A loop arginine, with a charged tip and a long stem that hydrophobic side chains can lean on, marked the binding site on the target, the Sphingomonas UPF0235 protein ASE58_05240. The binder was a nanobody.

Target sequence: MRDPFTLDATGATLTIRAIPKASKTAVTGVVALEGDATALGLRVAAPPVDGAANDEVMRFVAKALRVGRGSVTLVAGQTSRLKRLRIVGDAVVLEKALRALLP

Starting nanobody: QVQLVESGGGLVQAGGSLRLSCAASGFTDMMLTMWWYRQAPGKEREWVAAIHLVIDFTWYADSVKGRFTISRDNAKNTVYLQMNSLKPEDTAVYYCNVLVVPSASSAETYWGQGTQVTVSA

In silico complex, binder last:
Amino acid sequence: MRDPFTLDATGATLTIRAIPKASKTAVTGVVALEGDATALGLRVAAPPVDGAANDEVMRFVAKALRVGRGSVTLVAGQTSRLKRLRIVGDAVVLEKALRALLP
Amino acid sequence: QVQLVESGGGLVQAGGSLRLSCAASGFTDMMLTMWWYRQAPGKEREWVAAIHLVIDFTWYADSVKGRFTISRDNAKNTVYLQMNSLKPEDTAVYYCNVLVVPSASSAETYWGQGTQVTVSA
């Protein structure tokens, strides 16, 4: 199984599978996708207002990785449960923090 | 700098229980995740359980799911591993490990010295 993230010189790209209607935002594990691809599963607690779930996903990921909120942007999946986040930062530090979210 | 001290190991019969502790001291405010690993004689060190200290998420290796529980006491900067239904295969030195992320440009890992767990048939 591949990691749900990739790294490059300026940071990381993380794939999230968001599950709405949660009472609390929480990691649910690593989710298998098609082929050997994976996503980080995330239960999302957000009000039923446009963009709130996306904002909560970005806020939670920034907190979990100890990066500033401005370092995290949504680059795909604005209206999909399968989302891609871009995280700007030191790749070595980000890899360690991302692996700390995985088994 | 962070220092980790494991305790709570010992000799126990198969089917028994032990509770391991990993006490952290030093710059503990910046700890992100703590893991338990174990290493049996002649084997490679293997991951057992983890707790993410910022989001309170826990993970377990398949071999220990349902038998082991990781938890923490924030006031004491201590993480625990409750080990139930112990098997001879669980015999190993158990180590804790912590990832510390003081800033977006710095990450360090620290290991404890280990505590021996021996499970007799």

All structures and binding changes were computed predictions, unconfirmed by measurement. Numbering runs sequentially along each chain, without an antibody scheme. Each round made replacements in the best nanobody so far, called the parent.

## Round 1

Val54Tyr + Ser106Ile enlarged a CDR2 residue resting on target Lys63 and a CDR3 residue grazing target Val93. By the model's reckoning, the variant bound far more weakly than the parent. No reliable pose emerged, so crowding by tyrosine was only a possible cause.

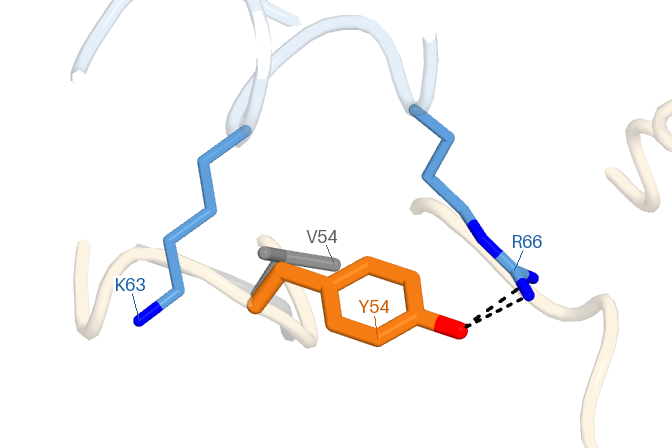
Val54Tyr near target Lys63 and Arg66, with the old side chain gray, the new one orange and target residues blue. Throughout, dashed lines are the polar contacts of just the one model drawn; the description keeps to bonds found in a majority of the models.

## Round 2

Phe57Asn removed a CDR2 ring that lay against target Val27 and Thr28. Predicted binding went up, and the variant became the parent. Asn57 still packed against Val27 and also hydrogen-bonded to its backbone, suggesting that this target strand suited a polar partner.

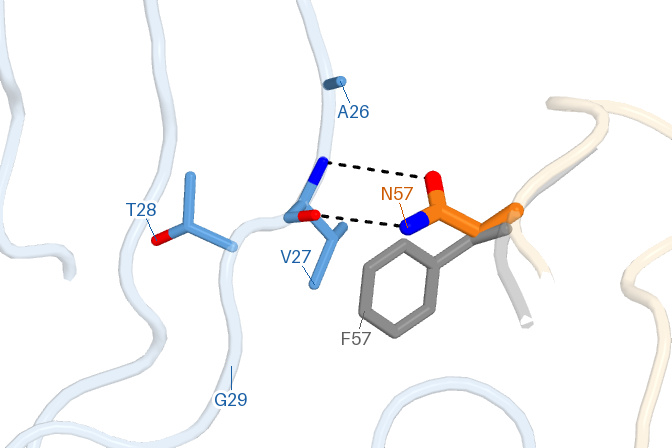
Phe57Asn beside target Ala26, Val27, Thr28 and Gly29.

## Round 3

Leu32Asn + Ser105Thr changed a CDR1 leucine seated on target Arg66 and Ala97, and a CDR3 serine brushing target Asp90 and Val93. The pair was predicted to leave a far poorer binder than the parent. Asn32 traded that packing for a hydrogen bond to the target Ala64 backbone, perhaps a poor exchange in this parent. Thr105 kept the serine's faint contacts.

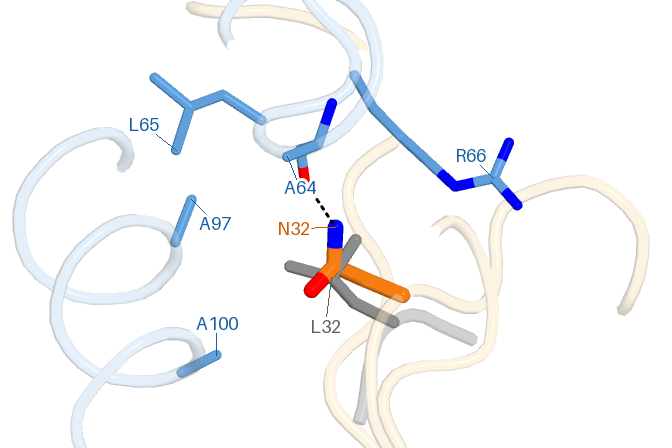
Leu32Asn among target Ala64, Arg66 and Ala97.

## Round 4

Leu99Arg put a positive charge where a CDR3 leucine had leaned on target Lys96. The model made this a much weaker binder than the parent. It could not be placed with confidence, but lost hydrophobic packing and repulsion from the lysine were plausible causes.

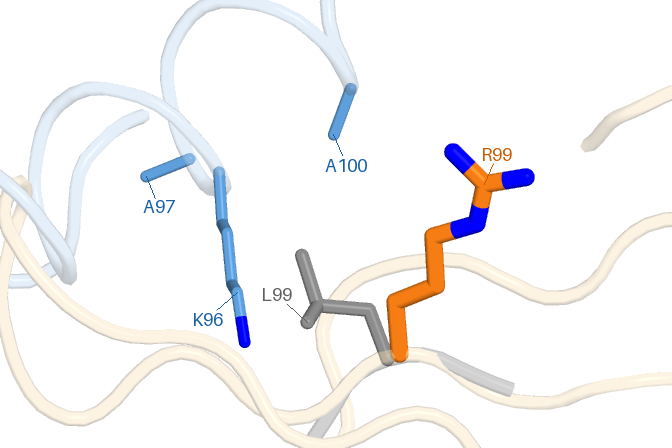
Leu99Arg laid onto the parent's pose, with target Lys96, Ala97 and Ala100.

## Round 5

Leu32Phe + Leu99His substituted rings for two leucines, the first against target Arg66 and Ala97, the second against target Lys96. Computed binding fell far below the parent's. No dependable pose was found. The rings may have fitted badly, though their effects could not be separated.

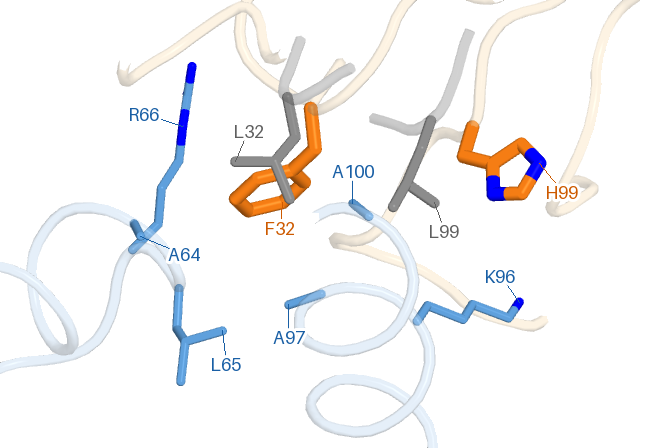
Leu32Phe + Leu99His with target Arg66, Lys96 and Ala97.

## Round 6

Thr33Val + Val101Ile + Ala104Arg altered three marginal contacts: Thr33 in CDR1 with target Ala100, and, in CDR3, Val101 with target Val93 and Ala104 with target Asp90 and Val93. The trio was predicted to give a better binder and was carried forward.

Val33 now packed against Ala100 and Ile101 against Val93, while Arg104 added light contacts with target Val67, Gly68 and Ser71. Fuller hydrophobic cover of the target helix may have helped, but no replacement was tested alone.

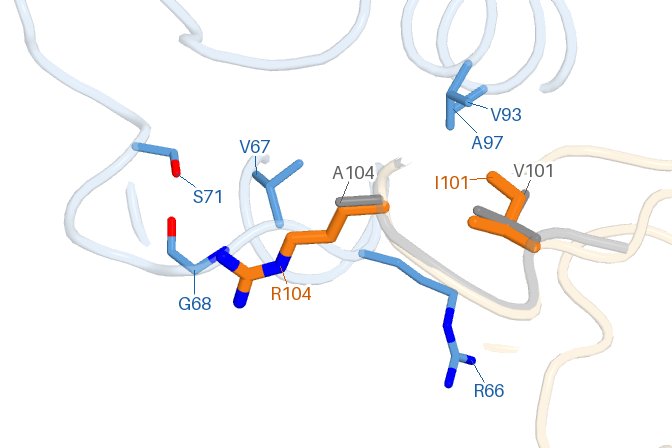
Ala104Arg + Val101Ile with target Val67, Gly68, Ser71 and Val93.

## Round 7

Asp56Gly + Trp59Phe + Arg104Tyr replaced the lightly engaged arginine and two CDR2 residues. Asp56 had no steady partner, while Trp59 covered target Val27, Leu101 and Pro103. In the model, the variant was far weaker than the parent. Without a trustworthy pose, the cause remained open, although glycine may have loosened CDR2.

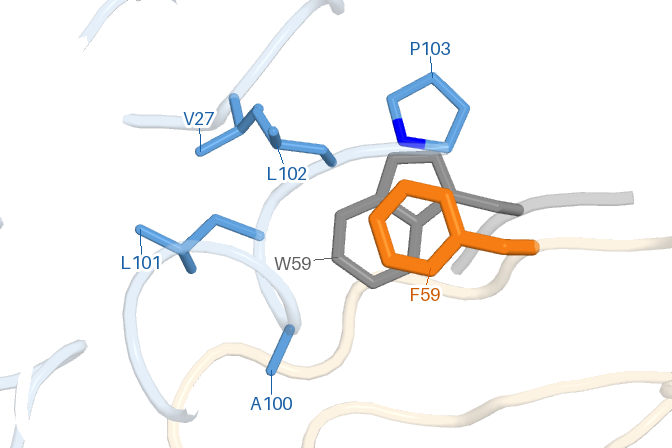
Trp59Phe near target Val27, Leu101 and Pro103.

## Round 8

Met30Glu + Trp59Leu + Ser105His changed the same tryptophan, a CDR1 methionine skimming target Arg66 and the serine near target Asp90 and Val93. Predicted binding dropped below the parent's. Glu30 made a backbone hydrogen bond to Arg66 and His105 stayed peripheral, but Leu59 only brushed the patch that tryptophan had covered. Losing the aromatic surface was the likeliest cost.

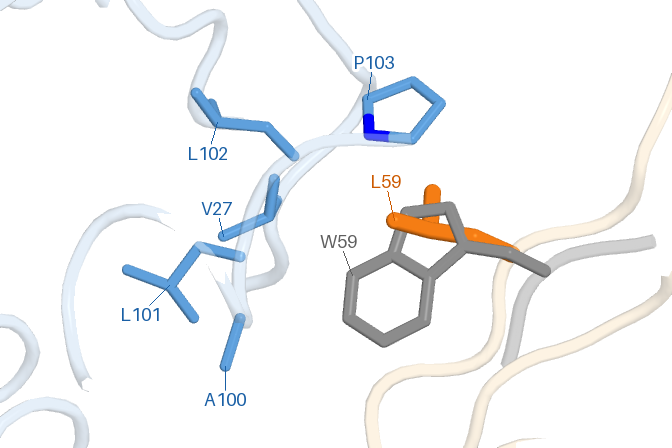
Trp59Leu with target Val27, Leu101, Leu102 and Pro103.

## Round 9

Ser106Arg lengthened a CDR3 side chain that scarcely reached target Val93. It was predicted to leave binding about unchanged, and the parent stayed. Arginine made the same glancing contact, so its charge probably faced solvent.

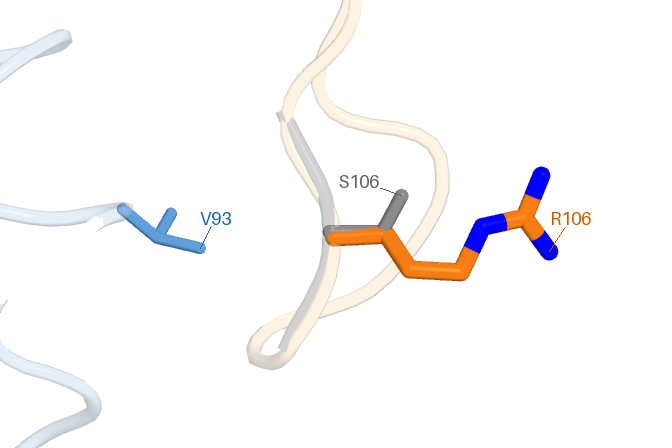
Ser106Arg beside target Val93.

## Round 10

Met30Trp + Leu32Gly added bulk at a faint contact with target Arg66 and removed the side chain lying on target Arg66 and Ala97. The model rated the variant far weaker than the parent. No convincing pose resulted. Glycine may have left a gap, though the tryptophan could also have interfered.

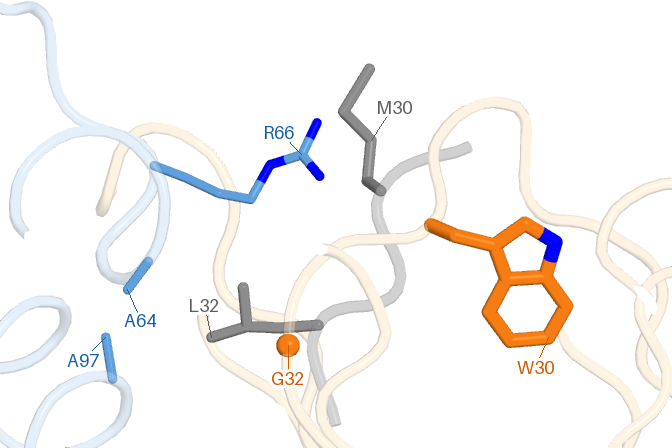
Leu32Gly + Met30Trp laid onto the parent's pose, with target Ala64, Arg66 and Ala97.

## Round 11

Arg104Leu replaced the arginine that grazed target Val67, Gly68, Ser71, Asp90 and Val93. Computed binding went down relative to the parent. Leu104 reached only the last two, suggesting that arginine's length or charge was useful even through light contacts.

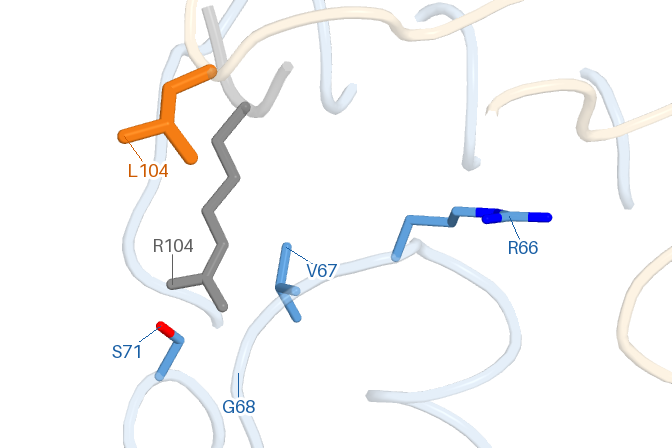
Arg104Leu near target Arg66, Val67, Gly68 and Ser71.

## Round 12

Asn57Gln + Ser105Thr extended the amide bonded to the target Val27 backbone and added a methyl group near target Asp90 and Val93. The pair was predicted to make a better binder, which became the parent.

Gln57 kept the hydrogen bond and packing, and Thr105 remained marginal, so the contacts did not explain the gain. Thr105's presence here did point to Leu32Asn as the liability in round 3.

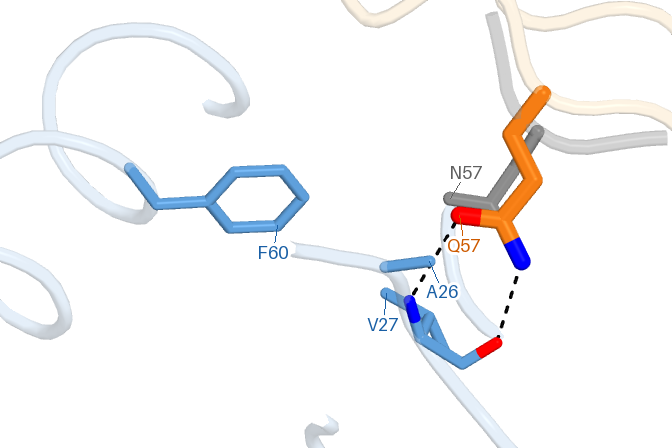
Asn57Gln with target Ala26, Val27 and Phe60.

## Round 13

Asp29Glu lengthened a CDR1 residue whose backbone hydrogen-bonded to target Arg66. By the model's estimate, the variant was about as good as the parent, which was retained. The bond persisted, as expected of one made by the main chain.

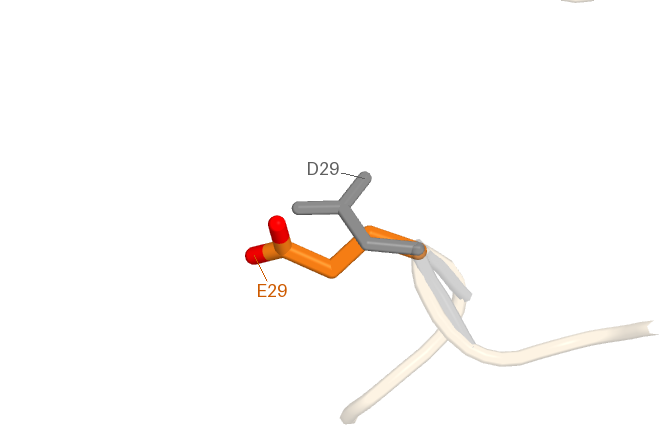
Asp29Glu, with no target residue close enough to be drawn.

## Round 14

Leu32Asn + Ala50Val changed the leucine on target Arg66 and Ala97 and a CDR2 alanine on target Pro103. Predicted binding stayed roughly level, and neither replacement was kept.

Asn32 hydrogen-bonded to Arg66, and Val50 remained against Pro103. Binder Ile101 gained packing on Arg66, and binder Ala107 a backbone hydrogen bond to target Lys96. However, binder Asp29 lost its bond to Arg66, and binder His52 let go of target Ala64. These shifts may have balanced out. The contrast with round 3 could have reflected Val50 or the newer parent.

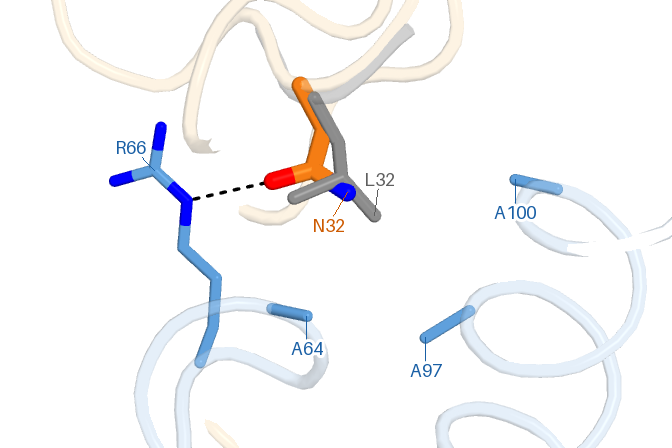
Leu32Asn with target Ala64, Arg66, Ala97 and Ala100.

## Round 15

Met30Leu + Asp56Glu + Ser106Pro altered residues that skimmed target Arg66, Lys24 and Val93, respectively. The set was predicted to leave a poorer binder than the parent. Binder Leu30 and Ala107 gained backbone hydrogen bonds to target Arg66 and Lys96, Glu56 still grazed Lys24, and Pro106 had no steady partner. The contacts offered little explanation, though proline may have strained CDR3.

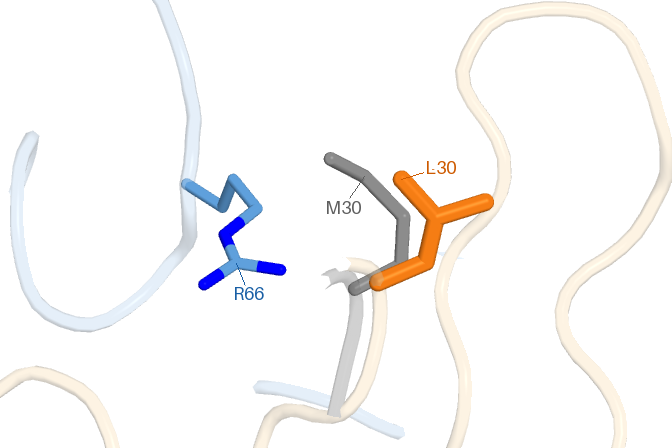
Met30Leu beside target Arg66.

## Round 16

Val54Ala + Trp59Phe + Arg104Asn shrank the valine on target Lys63, the tryptophan now resting on target Pro103 and the far-reaching CDR3 arginine. The model judged the variant about equal to the parent, and it was not adopted.

Ala54 only brushed target Lys63 and Arg66, Asn104 grazed just target Asp90 and Val93, and binder Asp29 lost its hydrogen bond. Perhaps in compensation, Phe59 packed against target Val27 and Pro103, and binder His52 against target Leu101. Phenylalanine alone therefore seemed unlikely to explain round 7.

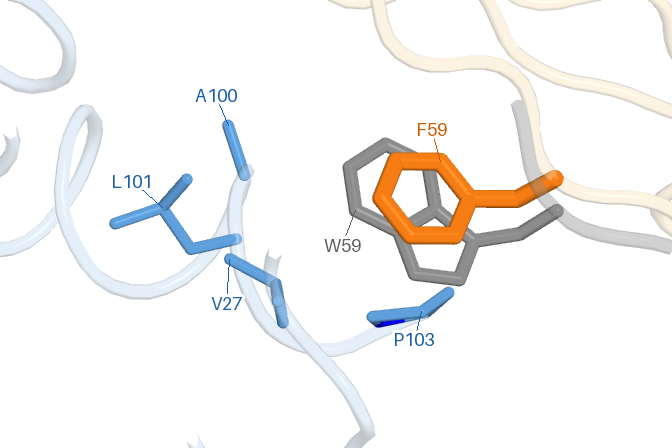
Trp59Phe among target Val27, Ala100, Leu101 and Pro103.

## Round 17

Leu99Tyr + Ser106Asp replaced the leucine on target Lys96 and the serine near target Val93. Computed binding fell steeply from the parent's. Both contacts survived, and binder His52 and Val54 gained packing on target Ala100 and Arg66, respectively, leaving the loss unexplained. Position 99 was the likelier cause, since every variant lacking its leucine had fared badly.

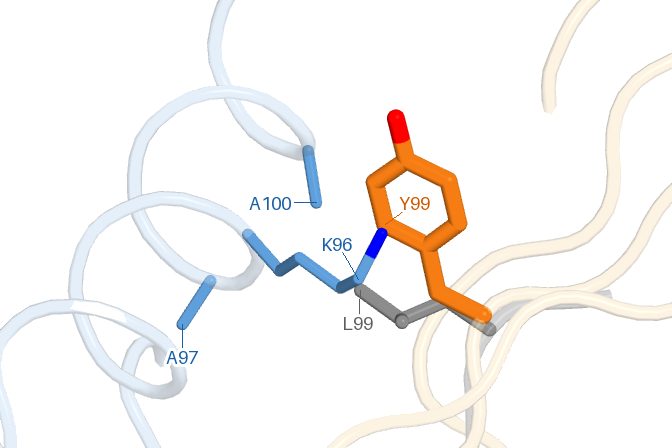
Leu99Tyr with target Lys96, Ala97 and Ala100.

## What the predictions favored

The best design came from round 12 and carried Thr33Val + Phe57Gln + Val101Ile + Ala104Arg + Ser105Thr. It had a confidently modelled interface and was predicted to bind far better than the starting nanobody.

Final sequence: QVQLVESGGGLVQAGGSLRLSCAASGFTDMMLVMWWYRQAPGKEREWVAAIHLVIDQTWYADSVKGRFTISRDNAKNTVYLQMNSLKPEDTAVYYCNVLVIPSRTSAETYWGQGTQVTVSA

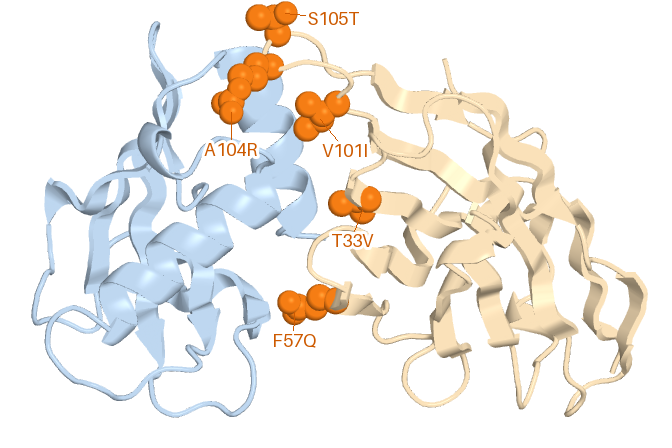
The final complex, with the target pale blue, the binder pale orange and side chains that differ from the start as orange spheres.

The predictions favored hydrophobic cover of the target's helices. Binder Leu32, Val33, Leu99 and Ile101 met target Ala97, Ala100, Lys96 and Val93, respectively, helped by binder Trp35 and Ala107. Binder Val54 and Ile55 covered target Phe60, Lys63 and Ala64, while binder Trp47, Ala50 and an aromatic residue at 59 held target Pro103.

Polar groups suited the exposed target backbone, with an amide at binder position 57 bonding to Val27 and binder His52 to Ala64. Target Arg66 was held by the backbones of binder Asp29 and Met31, and arginine was preferred to leucine at binder position 104.

The predictions argued against arginine or rings at binder position 99 and, less directly, against leucine at 59. Replacing binder Leu32 usually accompanied a large predicted loss, although asparagine was tolerated in one setting.